Biochemist: The target is 2-amino-4-hydroxy-6-hydroxymethyldihydropteridine pyrophosphokinase from Aliiroseovarius: MVLLGSNVTYALNESAELVRDAVKCLSARGLRITSISPYYSTACFPEGAGPDFINVAAQLEVESDPDQILSELHQVEDLFGRERPSRWAQRSLDIDLIAYDDRIAPNRQTFLHWMNLPLERQMKETPDQLILPHPRLQDRSFALIPLADVAPDWRHPVLGKTIKEMADALSDDAKNEVSPFELG

The starting design is a 63-residue minibinder: RSDPGWSRYRRRLRIIADLLERLMRARSRSEKVRIAEEILRQAKGLSERGREIIARIVEELMR

Structure prediction before any mutation:
Amino acid sequence: MVLLGSNVTYALNESAELVRDAVKCLSARGLRITSISPYYSTACFPEGAGPDFINVAAQLEVESDPDQILSELHQVEDLFGRERPSRWAQRSLDIDLIAYDDRIAPNRQTFLHWMNLPLERQMKETPDQLILPHPRLQDRSFALIPLADVAPDWRHPVLGKTIKEMADALSDDAKNEVSPFELG
Amino acid sequence: RSDPGWSRYRRRLRIIADLLERLMRARSRSEKVRIAEEILRQAKGLSERGREIIARIVEELMR
């Protein structure tokens, strides 16, 4: 499962078109997409910090290992991110590897460290290795809502909850930050 | 609001993405060659890394 996101412009159609084009590049790279969510928009926080996000979730059928997939995802990100310097927090395109079946990577103890990291440190620290599932998935409406469209029954291997259960547990405020978007 | 250079770059990527999709569906070798040549022509407007990434994708699709 992957999550694609872009907030490159205040024109949401342009961000959505960039995500659509990135999906075509993933397919061409050999990442077979078996299902894809609708487009969603999410308000940038705090208000006015940047353009709203467009997010799409996809389920992939692949035989390569997680590190190979991550490398291929990064190549597609590089194609779409070269005109935006990385010194800003904002990127043209982000593609996150959310889960690879029921794998816990690199191990349960390291995963739990990152999942339980206090918010203050989460803002300052980035893992130097692949953490699976994504350690903040359970808290992110912009990920859970589109993922519920493609993999509602996928069960978190540490938390024991499905994506549907985690999405249903979101507060009304968190759910209301995410809205369907029609590419027009 | 949009940077003209950025808008041109995104349009180029859209053209390449559409051509890659067509290359994946092409059935004849001659059609594949034509599409691949156009992809590589469009890729000249990318950075060195972008050209390398596109060339690798095209090479794999052409085998």
């Amino acid at each position: 499962m992957v999550l694609l996101g872009s907030n490159v412009t205040y024109a949401l159609n342009e961000s959505a078109e960039l995500v659509r084009d990135a999906v075509k590049c993933l397919s061409a790279r050999g990442l077979r997409i078996t299902s894809i969510s609708p487009y969603y928009s999410t308000a940038c926080f705090p208000e006015g910090a940047g353009p709203d996000f467009i997010n799409v979730a996809a389920q992939l059928e692949v035989e390569s290992d997680p590190d190979q997939i991550l490398s291929e995802l990064h190549q597609v990100e590089d194609l779409f991110g070269r005109e935006r310097p990385s010194r800003w927090a904002q990127r043209s395109l982000d593609i996150d590897l959310i889960a690879y079946d029921d794998r816990i990577a690199p191990n349960r103890q390291t995963f739990l460290h990152w999942m339980n990291l206090p918010l203050e440190r989460q803002m300052k620290e980035t893992p130097d290795q692949l953490i699976l599932p994504h350690p903040r998935l359970q808290d992110r409406s912009f990920a859970l809502i589109p993922l519920a469209d493609v993999a509602p029954d996928w069960r978190h291997p540490v938390l024991g909850k499905t994506i549907k259960e985690m999405a249903d547990a979101l507060s009304d405020d968190a759910k209301n930050e995410v809205s369907p978007f029609e590419l027009g | 609001r949009s940077d003209p250079g950025w808008s041109r770059y995104r349009r180029r990527l859209r053209i390449i993405a559409d051509l890659l999709e067509r290359l994946m569906r092409a059935r004849s070798r001659s059609e594949k060659v034509r599409i691949a040549e156009e992809i590589l022509r469009q890729a000249k407007g990318l950075s060195e890394r972008g050209r390398e990434i596109i060339a690798r994708i095209v090479e794999e699709l052409m085998r």

Where does it sit?

Structural biologist: All structures and effects here are predictions, with no binding measurements behind them. The binder's first and third helices lie against two helical stretches of the target, Glu14 to Arg29 and Gln75 to Phe80, and nearby loops.

Biochemist: What does the first candidate, R14L, do?

Structural biologist: The binder's Arg14 forms salt bridges with the target's Glu17 and Asp21, close to its Arg20. The predicted effect is strongly negative, and no reliable binding pose emerges. Leucine probably leaves those two carboxylates without a partner.

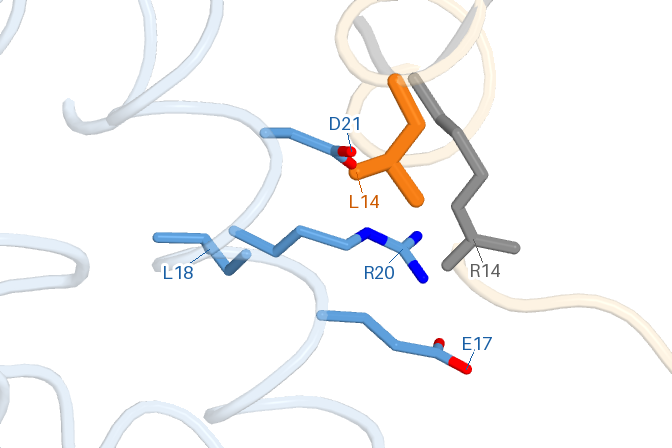
R14L overlaid on the earlier pose near Glu17, Arg20 and Asp21, with the old side chain gray, the new one orange and target residues blue. In every panel, a dashed line is a polar contact in that particular model; the text follows the consensus of the predictions, so the two can differ.

Biochemist: And E21R?

Structural biologist: The binder's Glu21 packs against the target's Lys24 in a salt bridge. This candidate ranks far lower and cannot be placed with confidence, likely because attraction to the lysine becomes repulsion.

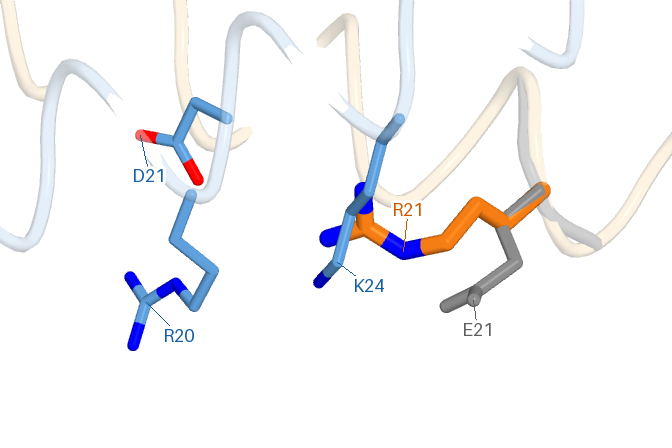
E21R overlaid on the earlier pose near the target's Arg20, Asp21 and Lys24.

Biochemist: What about R10K?

Structural biologist: Arg10 on the binder pairs with the target's Glu14. The ranking is essentially unchanged, so the starting design remains the current lead. Lysine keeps the salt bridge and touches the target's Leu18, apparently an even trade.

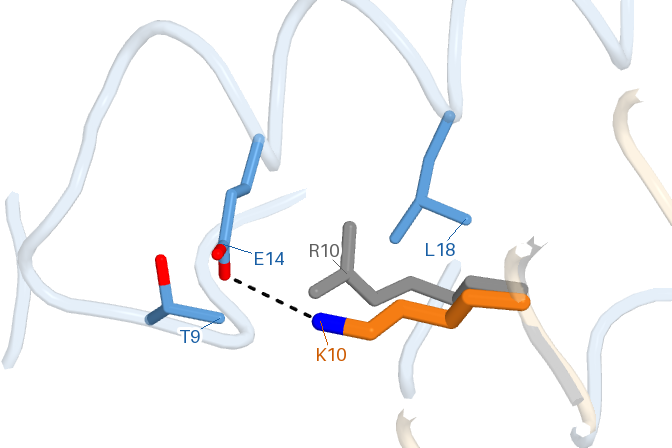
R10K beside the target's Thr9, Glu14 and Leu18.

Biochemist: How does A17L fare?

Structural biologist: The binder's Ala17 rests against the target's Asp21 and Lys24. The mutation is predicted to diminish binding, and the pose becomes uncertain. There may be too little room between the helices for leucine.

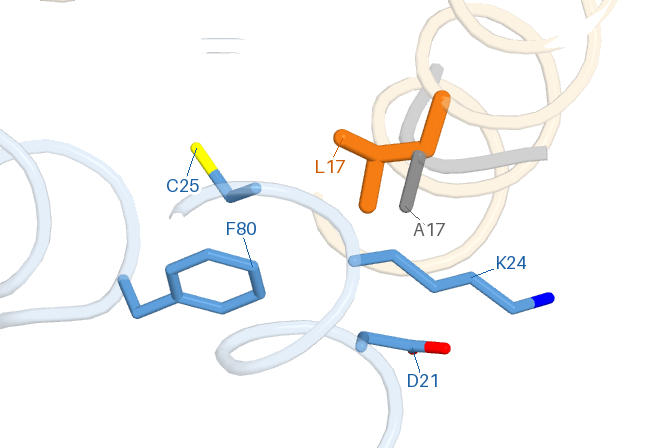
A17L among the target's Asp21, Lys24, Cys25 and Phe80.

Biochemist: And E60Y, on the third helix?

Structural biologist: The binder's Glu60 makes a salt bridge with the target's Arg29. The predicted effect is neutral, and the mutation is not kept. Tyrosine lies against Arg29 and Gly30, while the binder's Tyr9 gains contact with the target's Arg82. The added packing may offset the lost charge pair.

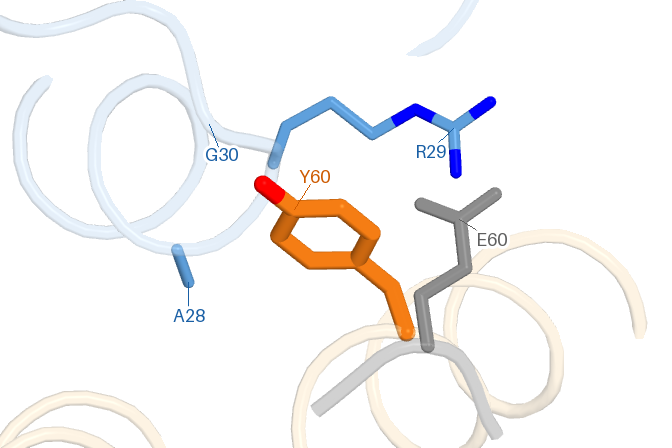
E60Y beside the target's Ala28, Arg29 and Gly30.

Biochemist: What happens with M24R?

Structural biologist: Met24 of the binder covers the target's Ser27 and Ala28. The candidate ranks much lower, with no dependable pose. A charge probably suits that small, uncharged patch poorly, especially near the target's Lys24.

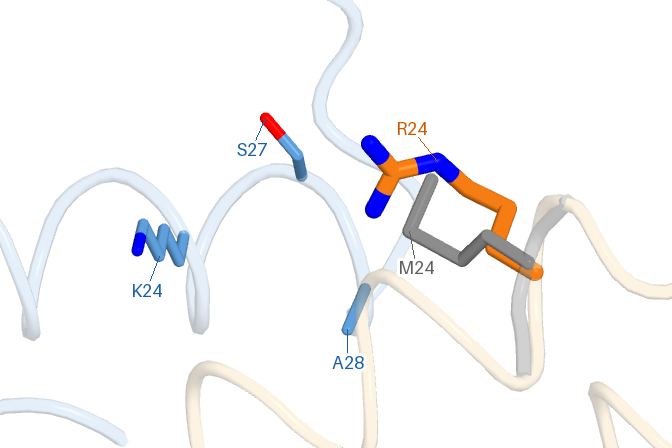
M24R overlaid on the earlier pose near the target's Lys24, Ser27 and Ala28.

Biochemist: What does W6Y do?

Structural biologist: The binder's Trp6 packs against the target's Val8, Leu18 and Ser92. The mutation is predicted to boost binding, making this candidate the current lead. Tyrosine touches the target's Arg84 and hydrogen-bonds to Ser92 and the Phe80 backbone. Its hydroxyl can both donate and accept hydrogen bonds, which plausibly explains the gain. The binder's Arg10 also leaves Glu14 for a salt bridge with Asp21 and a hydrogen bond to the Glu17 backbone.

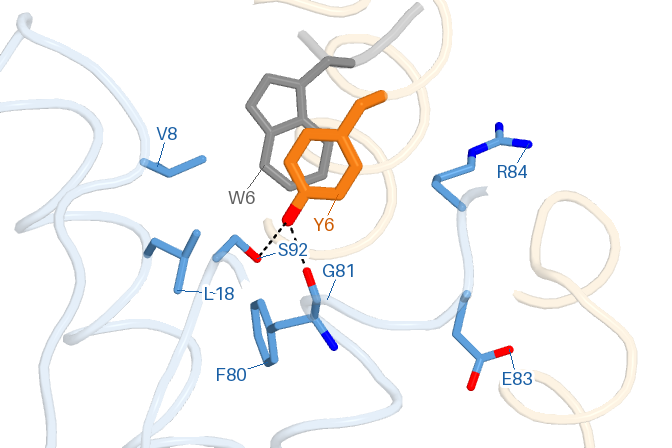
W6Y among the target's Val8, Leu18, Phe80, Arg84 and Ser92.

Biochemist: With Tyr6 in place, what about D18I?

Structural biologist: The binder's Asp18 pairs with the target's Lys24 but also sits near its like-charged Asp21. The predicted effect is sharply negative, and no convincing complex forms. Losing the salt bridge seems to cost more than relieving the repulsion gains.

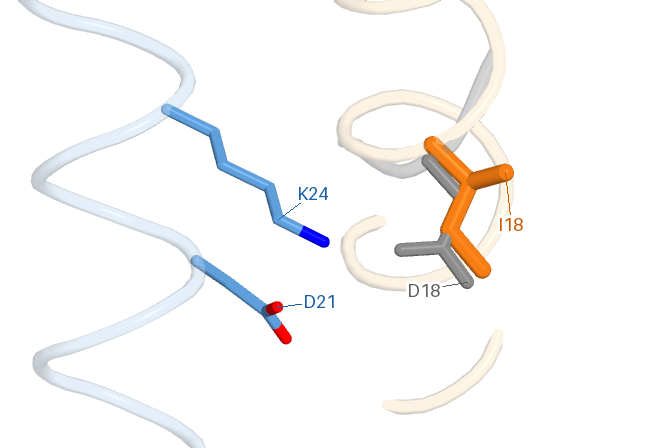
D18I beside the target's Asp21 and Lys24.

Biochemist: And L46M?

Structural biologist: Leu46, in a binder loop, only grazes the target's Leu79. This candidate ranks lower. Methionine makes equally faint contact, and the binder's Leu61 now reaches the target's Ala28, so the contacts do not explain the drop.

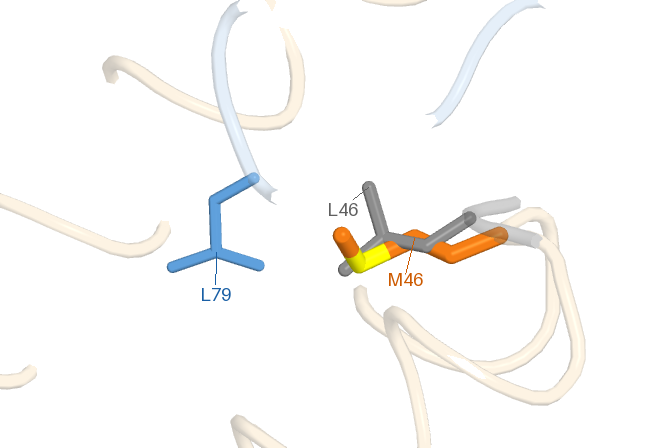
L46M near the target's Leu79.

Biochemist: How does R56E turn out?

Structural biologist: The binder's Arg56 sits near another positive charge, the target's Arg29. The predicted effect is positive, and this becomes the current lead. Glutamate packs against Arg29 and forms a salt bridge, so relief of repulsion, the new attraction or both could be responsible.

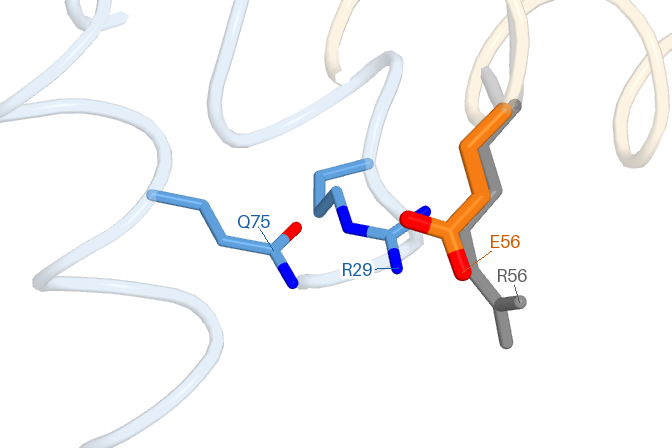
R56E beside the target's Arg29 and Gln75.

Biochemist: With Tyr6 and Glu56 carried forward, what about R10E?

Structural biologist: The binder's Arg10 now touches the target's Leu18, pairs with Asp21 and hydrogen-bonds to the Glu17 backbone. The mutation is predicted to diminish binding greatly, leaving no trustworthy pose. Glutamate is probably repelled by the target's Glu14, Glu17 and Asp21.

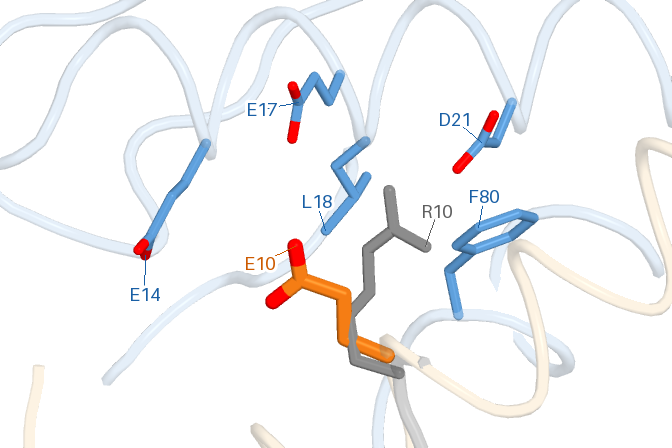
R10E overlaid on the earlier pose near the target's Glu14, Glu17, Leu18 and Asp21.

Biochemist: And R10L?

Structural biologist: It replaces the same arginine, with its contacts to Glu17, Leu18 and Asp21. The candidate ranks higher and takes over as the current lead. Leucine packs on the target's Leu18, while the binder's Arg14 regains its contact with Glu17 and its salt bridge with Asp21. Position 10 apparently needs no positive charge: a hydrophobic side chain suits Leu18 and may leave the carboxylates to Arg14.

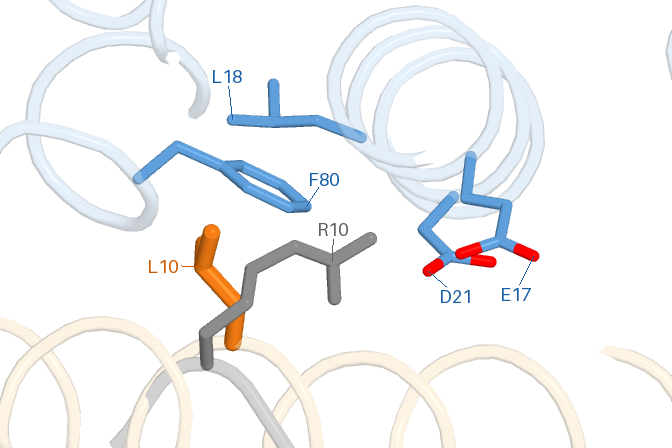
R10L among the target's Glu17, Leu18, Asp21 and Phe80.

Biochemist: What does E56I do in that design?

Structural biologist: In the current lead, the binder's Glu56 only brushes the target's Arg29 and Gln75. The ranking hardly moves, and Glu56 stays. Isoleucine makes the same marginal contacts, suggesting that R56E helped more by removing a positive charge than by adding a salt bridge.

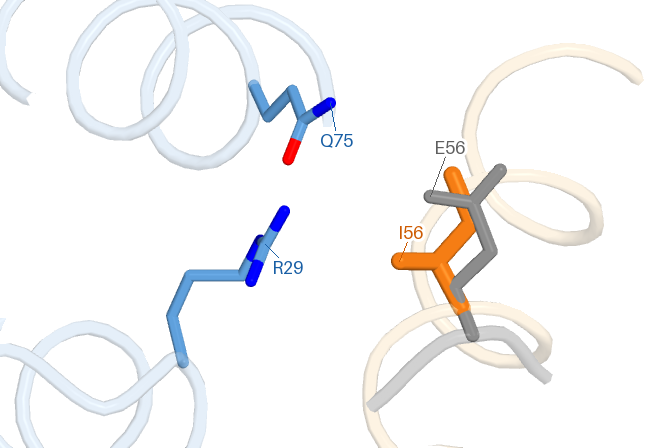
E56I near the target's Arg29 and Gln75.

Biochemist: What about Y9E?

Structural biologist: The binder's Tyr9 hydrogen-bonds to the backbone of the target's Leu79. Here the predicted effect is negative. Glutamate loses that bond and lies near the target's Glu83, and either could hurt.

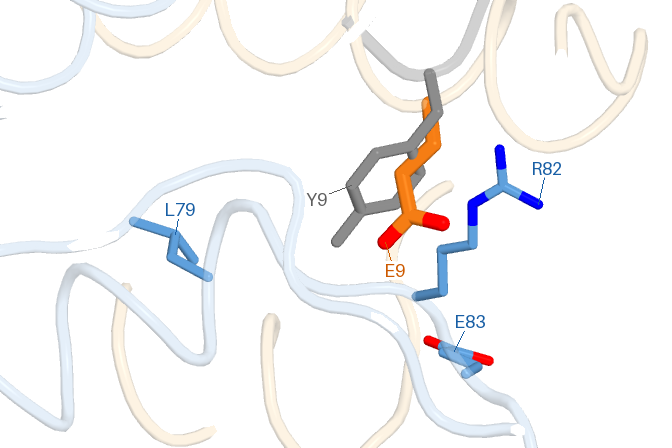
Y9E near the target's Leu79, Arg82 and Glu83.

Biochemist: And Y9D?

Structural biologist: It replaces the same tyrosine that bonds to Leu79, and it also ranks lower. Aspartate makes no consistent contact with the target. Both acids lack tyrosine's reach and its hydrogen bond, the likely shared cause.

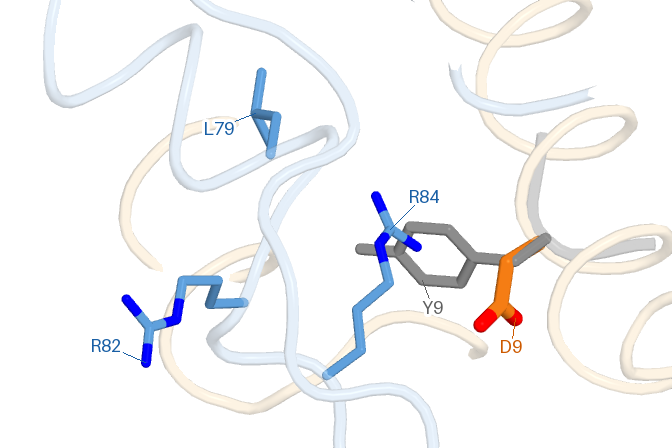
Y9D near the target's Leu79, Arg82 and Arg84.

Biochemist: How does R14D fare?

Structural biologist: The binder's Arg14 bridges the target's Glu17 and Asp21, with Arg20 nearby. The mutation is predicted to diminish binding severely, and the binder finds no clear pose. Aspartate would face two acids, and since neutral leucine also ranks far lower, the lost salt bridges probably matter in themselves.

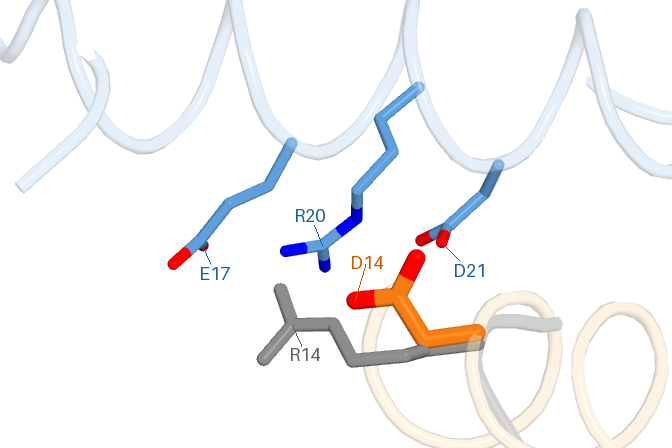
R14D overlaid on the earlier pose near the target's Glu17, Arg20 and Asp21.

Biochemist: Which design is best overall?

Structural biologist: The one carrying W6Y, R10L and R56E. It ranks far higher than the start, and its interface is predicted with confidence. Its sequence is: RSDPGYSRYLRRLRIIADLLERLMRARSRSEKVRIAEEILRQAKGLSERGREIIAEIVEELMR

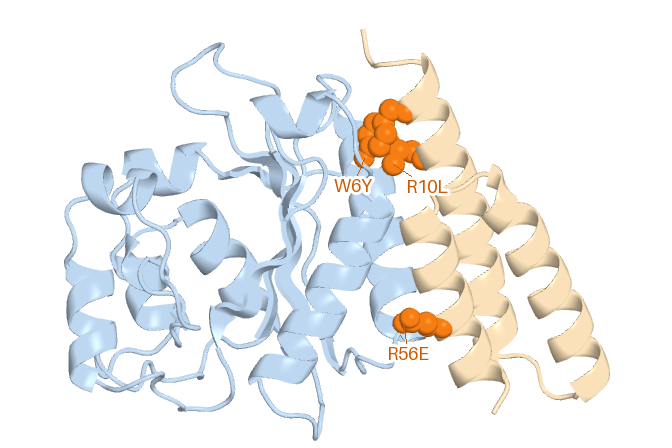
The final complex, with the target pale blue, the binder pale orange and the side chains changed by W6Y, R10L and R56E as orange spheres.

Biochemist: So what does this target want from a binder?

Structural biologist: The predictions favor a first helix with charges matched to the target's: Arg14 facing Glu17 and Asp21, and Asp18 and Glu21 facing Lys24. They favor tyrosines at binder positions 6 and 9, hydrogen-bonding to the target's Ser92 and the backbone of Phe80 and Leu79. Leu10 suits the target's Leu18, Met24 suits its Ser27 and Ala28, and position 17 seems best kept small.

The binder's Leu13, Leu20, Ile53, Ile54 and Ile57 pack around the target's Ala28, Leu79 and Phe80, and Arg49 pairs with Asp78, though no candidate tests these. Positions 56 and 60 each tolerate an acid or the uncharged residue tried. The predictions argue against acids at binder positions 9, 10 and 14, arginine at 21, 24 and 56, methionine at 46, and trading the salt bridges at 14 or 18 for hydrophobic side chains.